The target is a bacterial DUF465 domain-containing protein.

Target sequence: MEQSATASLKEHLLATNDEYRELARQHQEFEARLSELTSLSYPTEEEILEESLLKKKKLLLKDKMEAIMSRYKRQVVGK

Starting antibody Fv, numbered sequentially along each chain: VH: EVQLQQSGPELVKPGASVKVSCKASGYTFTDYGMYWVKQNHGESLEWIAYIEPKYSKTFYNQKFQGKATVTLDKSSSTAFMHLNSLTSEDSAVYYCARDDHERLFWGQGTLVTVSA VL: QAVVTQESALTTSPGETVTLTCRSSTGAVTTGNFANWVQEKPDHLFSGLIGVTTLRGPGVPARFSGSLTGDKAVLTITGAQTEDEAIYFCALEYGAHLVFGGGTKLTVL

This is the structural model for those sequences.
């Protein structure tokens, strides 16, 4: 129930909110790059750092997306 | 309020060493990494090193390997950069900058002058 | 090593919108370059404005925004103010390396 309602709100924000859509796009791009880095058998020290920084930046993007969703829920539900 | 307070200016001879300090306050020191950056005579900025303080993990620009060494004192929330074997090419302003993954927060800079 | 290129100087007026650009010698700037924008005011006063291409930090005025446009990272100042007169550096990440541009001197007349 809450998962289904959250998924519906996510789809709505992707369609109507430019900031949310850009954050989601960047988050997906970071996930793709992380997948490439985690597949390396012998990553360099630079690739190890890149992976670490990218994980932190991806988390930041997710936190900002959650903040937008929380703000939208307040506005729509009548505060 | 986040603050990065760097040590004062240094005037040193060629071949000497210098240790620049960067004292952090207003946040949990181990939560964020820190860049060290060189500004050459008002021109370009160069990345020197990045230190991840939670695990005391340091990454260096290869250009500065052997030249710069970055260390931490977690108990005083202070990072240090040691520059060795100084030449006139090392004369610059050196900055620490905290990376909170949104933007960089900069120290005030430390002028190092290498003069014969 | 990559070279990051910016306009050397730009002039604008109070209330105008101005754009600063940041170009990579290795090709198009992508979100994987985590573009950063930093303001230097007189006497080496550095302030971070934007990170991760678009993210404005707490306390940074809303008139500053970052984006990717036409293979470049872009800093836009919407409604420039006289206190925005400064040098603006961009920095791009290439893997773990951080490479700074030469800086753009913005004059607000």
């Amino acid at each position: 129930m809450e998962q289904s309602a959250t998924a519906s709100l996510k789809e709505h924000l992707l369609a109507t909110n430019d900031e949310y859509r850009e954050l989601a796009r960047q988050h997906q791009e970071f996930e793709a790059r992380l997948s490439e880095l985690t597949s390396l058998s012998y990553p360099t020290e630079e690739e190890i750092l890149e992976e670490s920084l990218l994980k932190k930046k991806k988390l930041l993007l997710k936190d900002k997306m959650e903040a937008i969703m929380s703000r939208y829920k307040r506005q729509v539900v009548g505060k | 309020e986040v603050q990065l307070q760097q040590s004062g200016p240094e005037l040193v001879k060629p071949g000497a060493s210098v240790k620049v300090s960067c004292k952090a306050s207003g946040y949990t020191f181990t939560d964020y990494g820190m860049y060290w950056v060189k500004q050459n005579h008002g021109e370009s900025l160069e990345w020197i090193a990045y230190i991840e303080p939670k695990y005391s993990k340091t990454f260096y620009n290869q250009k500065f390997q052997g030249k710069a060494t970055v260390t931490l004192d977690k108990s005083s929330s202070t990072a240090f950069m040691h520059l060795n074997s100084l030449t006139s090419e090392d004369s610059a302003v050196y900055y620490c900058a905290r990376d909170d993954h949104e933007r960089l927060f900069w120290g005030q800079g430390t002028l190092v002058t290498v003069s014969a | 090593q990559a070279v990051v290129t910016q306009e050397s100087a730009l002039t604008t007026s109070p209330g105008e919108t101005v754009t600063l650009t940041c170009r990579s010698s290795t090709g198009a700037v992508t979100t994987g370059n985590f573009a950063n924008w930093v303001q230097e005011k007189p006497d080496h006063l550095f302030s971070g404005l934007i990170g991760v291409t678009t993210l404005r930090g707490p306390g940074v005025p809303a008139r500053f925004s970052g984006s990717l446009t036409g293979d470049k990272a872009v800093l836009t100042i919407t409604g420039a103010q006289t206190e925005d007169e400064a040098i603006y550096f961009c920095a791009l990440e290439y893997g773990a390396h951080l490479v700074f541009g030469g800086g753009t001197k913005l004059t607000v007349l």

All structures here are model-generated, and the binding effects are predicted from those interfaces rather than measured.

Q: What does VL A96V do in CDR-L3?

A: The starting design has no reliable pose, so the alanine's contacts are unknown. The mutation is predicted to be neutral. Valine settles against target E46 and L49, but the start remains the running best.

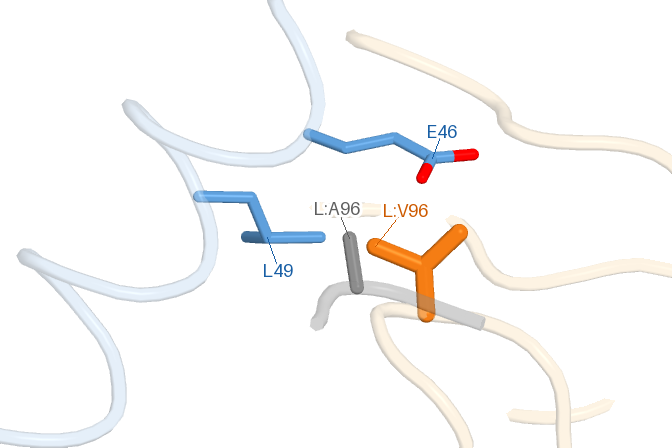
VL A96V near target E46 and L49, with the old side chain gray, the new one orange and target residues blue, as in all close-ups. Only one of the repeated predictions is pictured each time, with dashes for its possible hydrogen bonds; the description keeps to bonds found in a majority of the models.

Q: How does VL T31I + F34E + V52K fare?

A: These CDR-L1 and CDR-L2 residues have no established partners. Computed binding goes down. The variant cannot be placed confidently either, leaving the cause open.

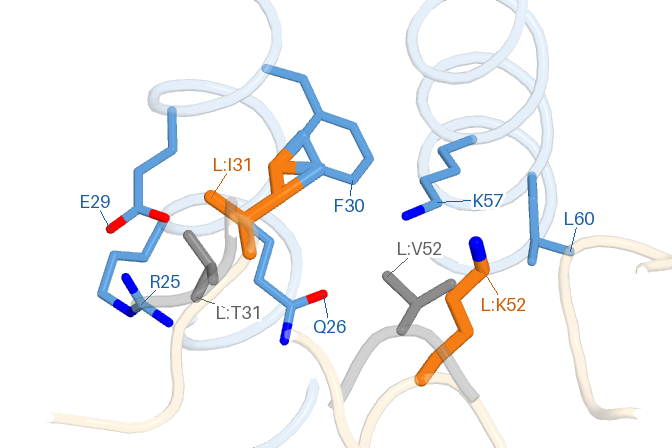
VL T31I and V52K near target Q26, E29, F30 and K57.

Q: What about VL L55F in CDR-L2?

A: The leucine's contacts are unknown, and swapping it for an aromatic ring leaves computed binding about level. The pose stays uncertain.

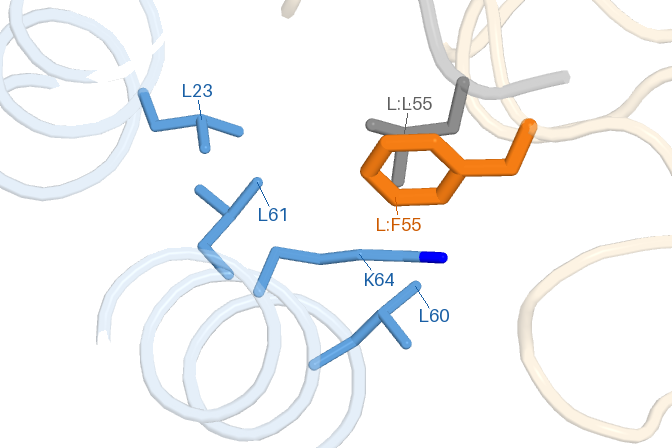
VL L55F near target L23, L60, L61 and K64.

Q: What happens with VH F59Q?

A: This CDR-H2 phenylalanine cannot yet be located on the target. The polar replacement underperforms in silico, with no dependable pose to show why.

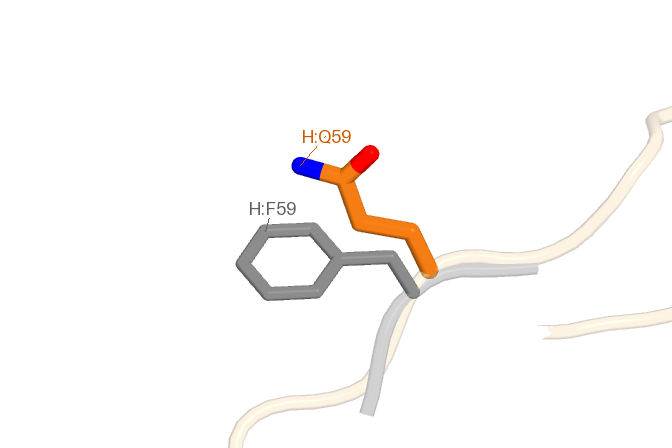
VH F59Q, with the old binder laid onto the new pose and no target residue close enough to draw.

Q: What comes of VH H101T + VL V52S + VL E93Q?

A: The residues lie in CDR-H3, CDR-L2 and CDR-L3, with contacts unknown. The combination is predicted to impair binding. Its placement is also unresolved, and no single mutation can be blamed.

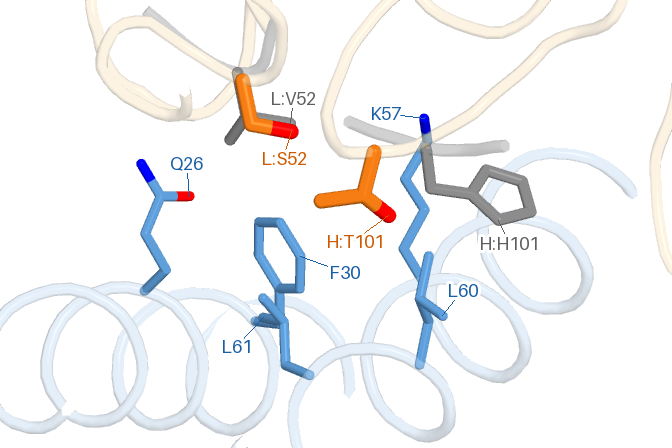
VH H101T and VL V52S near target F30, K57 and L60, with the old binder laid onto the new pose.

Q: What does VL F34V do?

A: This CDR-L1 phenylalanine has no known partner in the start. Computed binding goes up sharply, and the design becomes the running best. A confident pose emerges on the target's helices, with the valine against target F30 and K57. Probably the smaller hydrophobic side chain fits where the ring is too bulky.

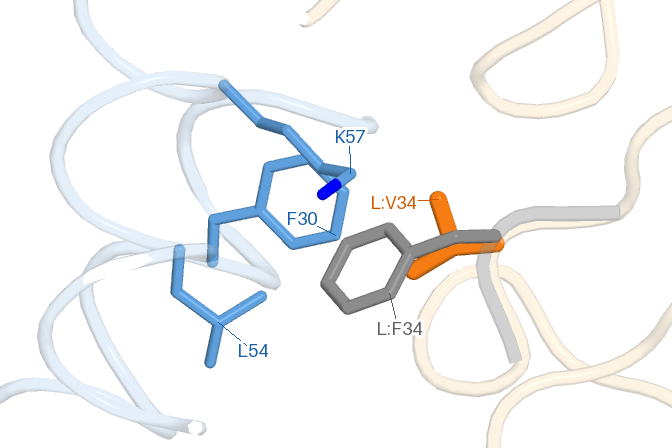
VL F34V near target F30, L54 and K57.

Q: How does VH H101D compare with the running best?

A: The CDR-H3 histidine rests against target K56. Aspartate is predicted to be neutral and is not kept. It touches target L60 rather than pairing with the lysine, and VH K57 loses its salt bridge to target E45.

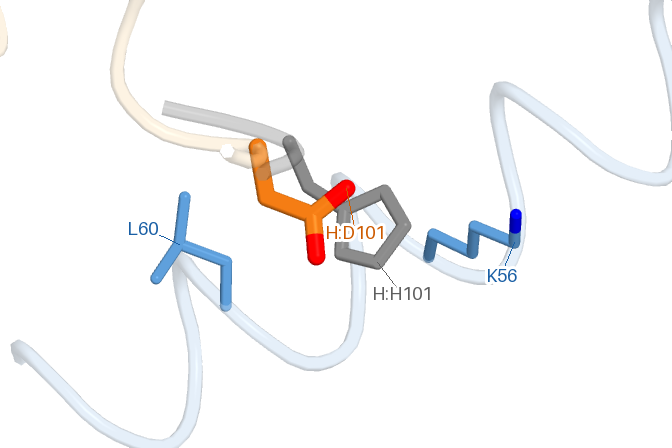
VH H101D near target K56 and L60.

Q: What is the effect of VL L55Y?

A: The leucine lies against target L60 and K64. This design underperforms badly in silico. Tyrosine touches target L23, L61 and K64, while VL T54 loses its hydrogen bond to target Q26 and VL T31 its packing on target E29. The ring may displace the light-chain loops, a cost that a new salt bridge from VH E52 to target K56 does not offset.

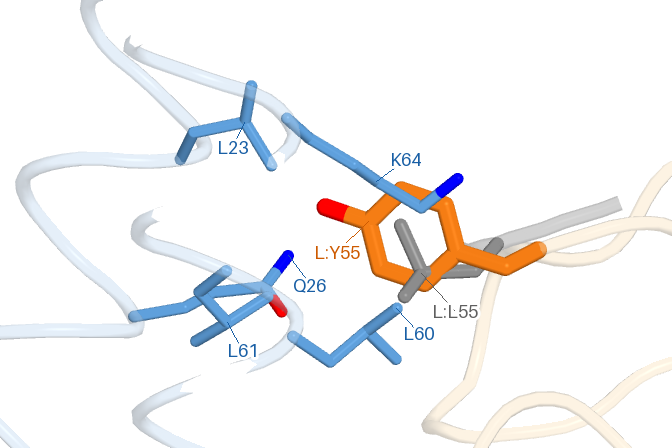
VL L55Y near target L23, Q26, L60, L61 and K64.

Q: And VL L55M?

A: Starting again from leucine on target L60 and K64, computed binding goes down. Methionine keeps both contacts and adds target L61, but VL V52 comes away from target K57. In this pose, leucine's compact shape seems to suit the neighboring contacts better. The neutral VL L55F result comes from a design without a settled pose.

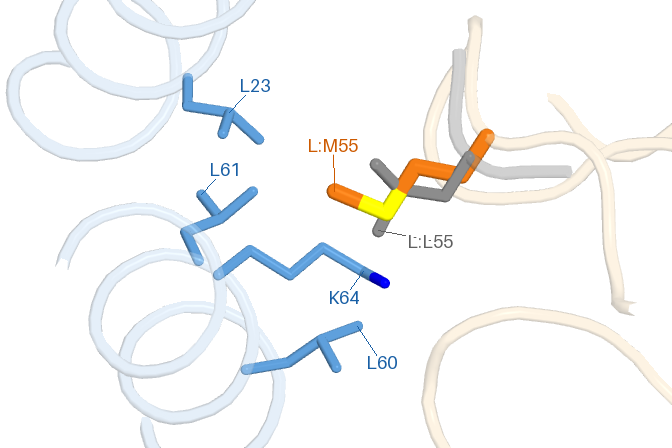
VL L55M near target L23, L60, L61 and K64.

Q: What follows from VH Y50I?

A: This CDR-H2 tyrosine covers target L49 and L53. Computed binding hardly moves, so tyrosine stays. Isoleucine holds only L53, but VH E52 picks up target L49 and a salt bridge to target K56, perhaps compensating. VH F59 shifts from target E45 to E46.

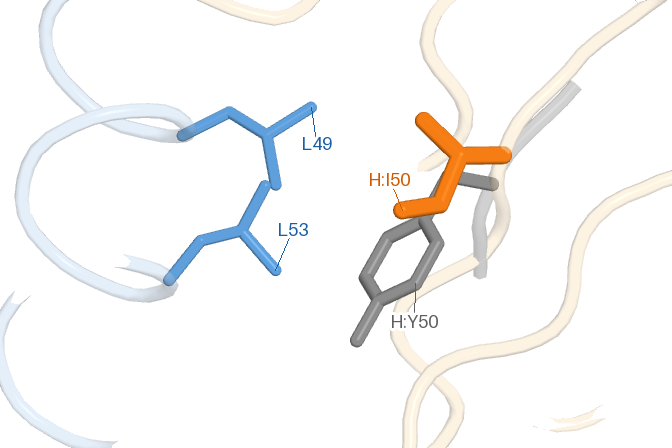
VH Y50I near target L49 and L53.

Q: How does VL A96Y fare?

A: In the running best, the alanine touches target E46, L49 and E50. Tyrosine is predicted to be deleterious. It keeps the first two contacts, but VH Y50 leaves target L53, VL V52 leaves target K57, and VH E52 loses its hydrogen bond to target S52. A site that tolerates valine may lack room for a ring.

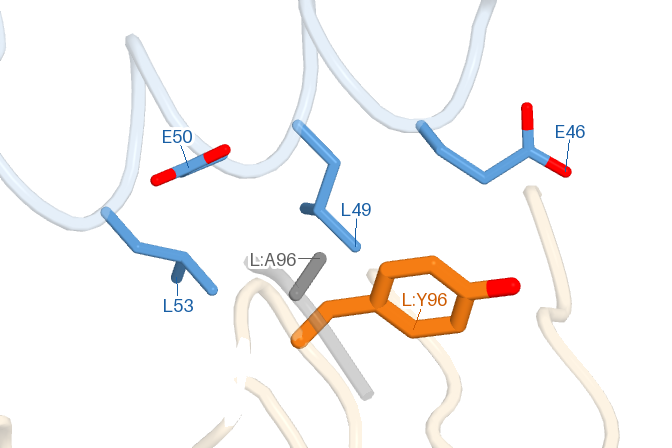
VL A96Y near target E46, L49, E50 and L53.

Q: What happens with VL T31I + V34F + Y94V?

A: VL T31 packs against target Q26, E29 and F30 and hydrogen-bonds to E29. VL V34 touches target F30 and K57, while VL Y94 in CDR-L3 has no consistent partner. Computed binding drops steeply, and the pose becomes uncertain again. Restoring phenylalanine undoes the earlier gain and is the likeliest cause, though isoleucine also cannot make threonine's side-chain hydrogen bond.

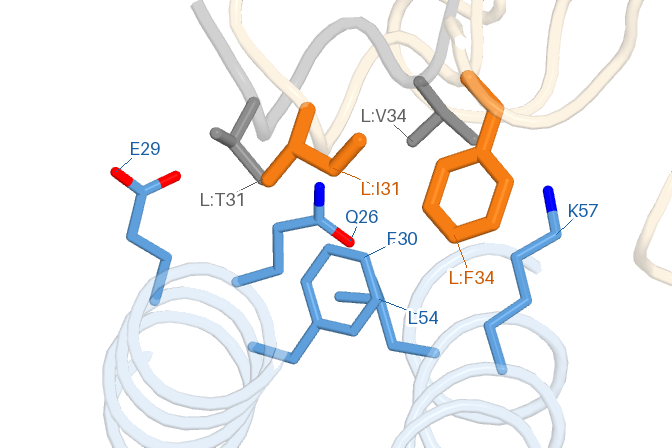
VL T31I and V34F near target Q26, E29, F30 and K57.

Q: What about VH Y50Q + VH K57Y + VL L55K?

A: VH Y50 contacts target L49 and L53, VH K57 forms a salt bridge with target E45, and VL L55 contacts target L60 and K64. The set is predicted to impair binding severely. No trustworthy pose remains. Removing a charge pair and putting a lysine near target K64 could both hurt, but the effects cannot be separated.

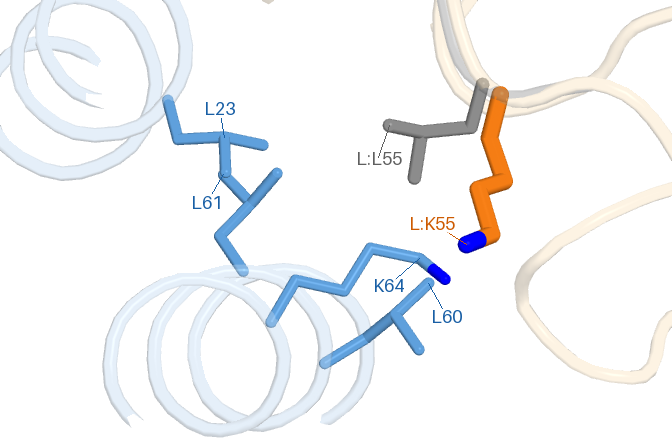
VL L55K near target L23, L60, L61 and K64, with the variant laid onto the earlier design's pose.

Q: What does VH H101D + VL T31R + VL G32F do?

A: VH H101 touches target K56, VL T31 sits on target Q26, E29 and F30, and VL G32 makes no lasting contact. The design falls far short in silico. Aspartate only grazes target L60. Arginine forms salt bridges with target E22 and E29 but approaches the like-charged R25. Phenylalanine meets target E29, F30 and R33, while VL V34 loses F30. Since VH H101D alone is neutral, crowding or repulsion from the two CDR-L1 mutations is the likelier explanation.

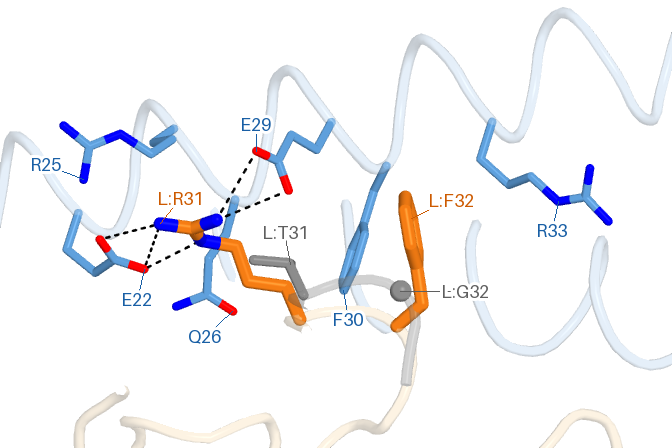
VL T31R and G32F near target E22, R25, E29, F30 and R33.

Q: How does VH F59L compare?

A: The phenylalanine lies on target E45 and L49. The swap is predicted to be neutral and is not adopted. Leucine touches target E46 and L49, and VH E52 loses its hydrogen bond to target S52. Either hydrophobic side chain appears able to cover L49.

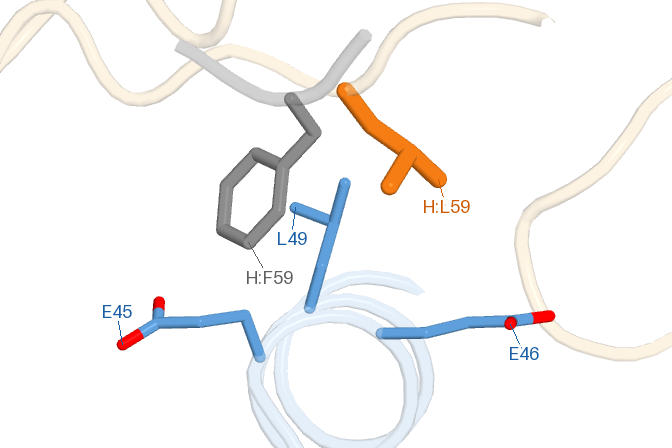
VH F59L near target E45, E46 and L49.

Q: What is the effect of VL T54V?

A: This CDR-L2 threonine touches target E22 and hydrogen-bonds to target Q26. Computed binding goes down heavily. Valine keeps the E22 contact but loses the hydrogen bond. Because the two residues are nearly the same shape, the missing hydroxyl is the probable reason.

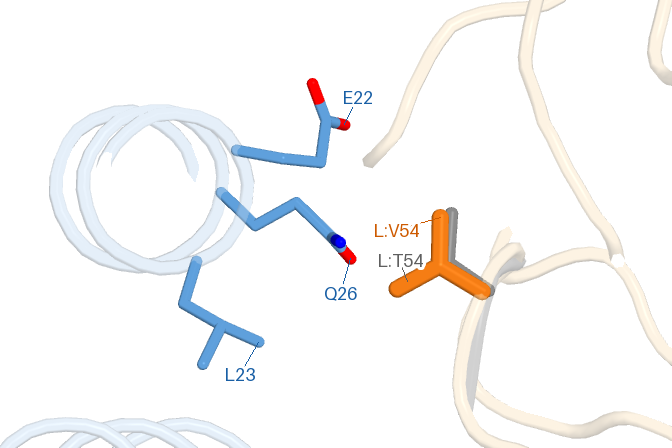
VL T54V near target E22, L23 and Q26.

Q: What comes of VL G32L?

A: The CDR-L1 glycine has no stable contact with the target. Leucine is predicted to improve binding and joins VL F34V in the running best. It reaches target F30 and R33 with no contacts lost elsewhere, probably burying more of the F30 ring. Phenylalanine here reaches both too, but its effect is mixed with two other mutations.

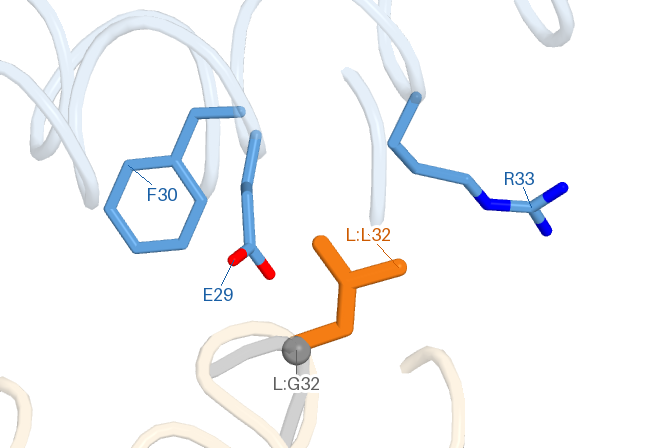
VL G32L near target E29, F30 and R33.

Q: How does VH Y50R + VH R103Q + VL A96V fare?

A: VH Y50 touches target L49 and L53, VH R103 in CDR-H3 has no regular partner, and VL A96 touches target E46 and L49. The design outperforms the running best in silico and replaces it. Arginine packs on target L53, glutamine makes no steady contact, and valine adds target E50. VH F59 gains target E46, but the VH E52 hydrogen bond to target S52 and the VL E93 salt bridge to target K57 disappear. The contacts do not clearly explain the gain, and no one mutation earns the credit, since VL A96V alone is neutral in the starting design.

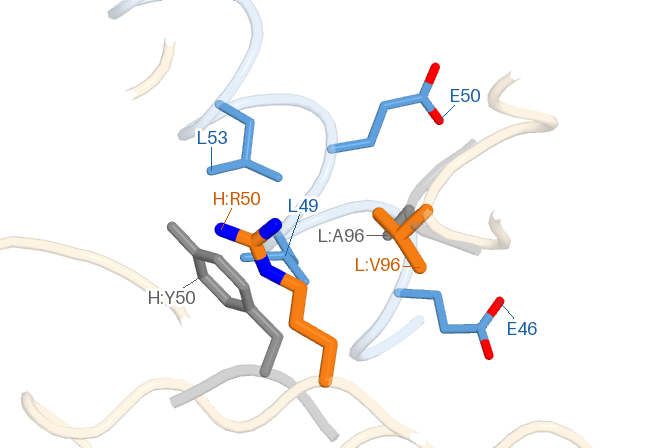
VL A96V and VH Y50R near target E46, L49, E50 and L53.

The best design overall carries VH Y50R + R103Q and VL G32L + F34V + A96V. It has a confident modelled interface and far stronger predicted binding than the start.

Final sequence: VH: EVQLQQSGPELVKPGASVKVSCKASGYTFTDYGMYWVKQNHGESLEWIARIEPKYSKTFYNQKFQGKATVTLDKSSSTAFMHLNSLTSEDSAVYYCARDDHEQLFWGQGTLVTVSA VL: QAVVTQESALTTSPGETVTLTCRSSTGAVTTLNVANWVQEKPDHLFSGLIGVTTLRGPGVPARFSGSLTGDKAVLTITGAQTEDEAIYFCALEYGVHLVFGGGTKLTVL

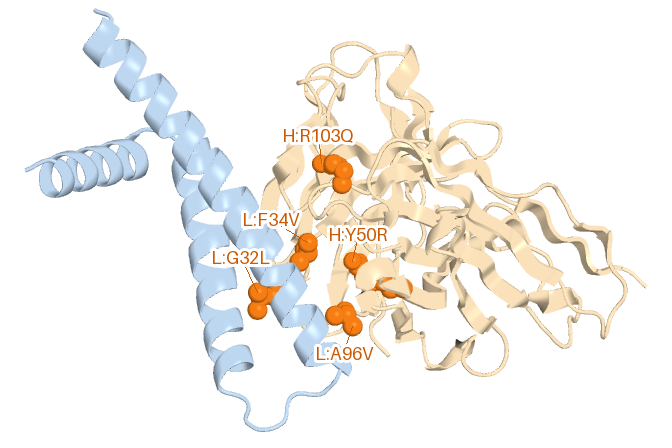
The final complex, with the target pale blue, the binder pale orange and side chains that differ from the start as orange spheres.

Q: What does this target want from a binder?

A: The predictions favor modest hydrophobic side chains around target F30, with valine at VL 34 and leucine at VL 32. They also favor threonine at VL 54 to hydrogen-bond with target Q26, and leucine at VL 55 against target K64. The final model retains hydrogen bonds from VL T31 to target R25 and E29 and from VL H97 to target E46, plus salt bridges from VH K57 to target E45 and VH E102 to target K64, though none is tested alone.

The patch around target L49 and L53 looks more tolerant. It accepts phenylalanine or leucine at VH 59, a small residue at VL 96, and tyrosine, isoleucine or, in the final combination, arginine at VH 50. The predictions argue against phenylalanine at VL 34, tyrosine or methionine at VL 55, tyrosine at VL 96, and removing the hydroxyl at VL 54. Added bulk appears to help only where it leaves neighboring contacts intact.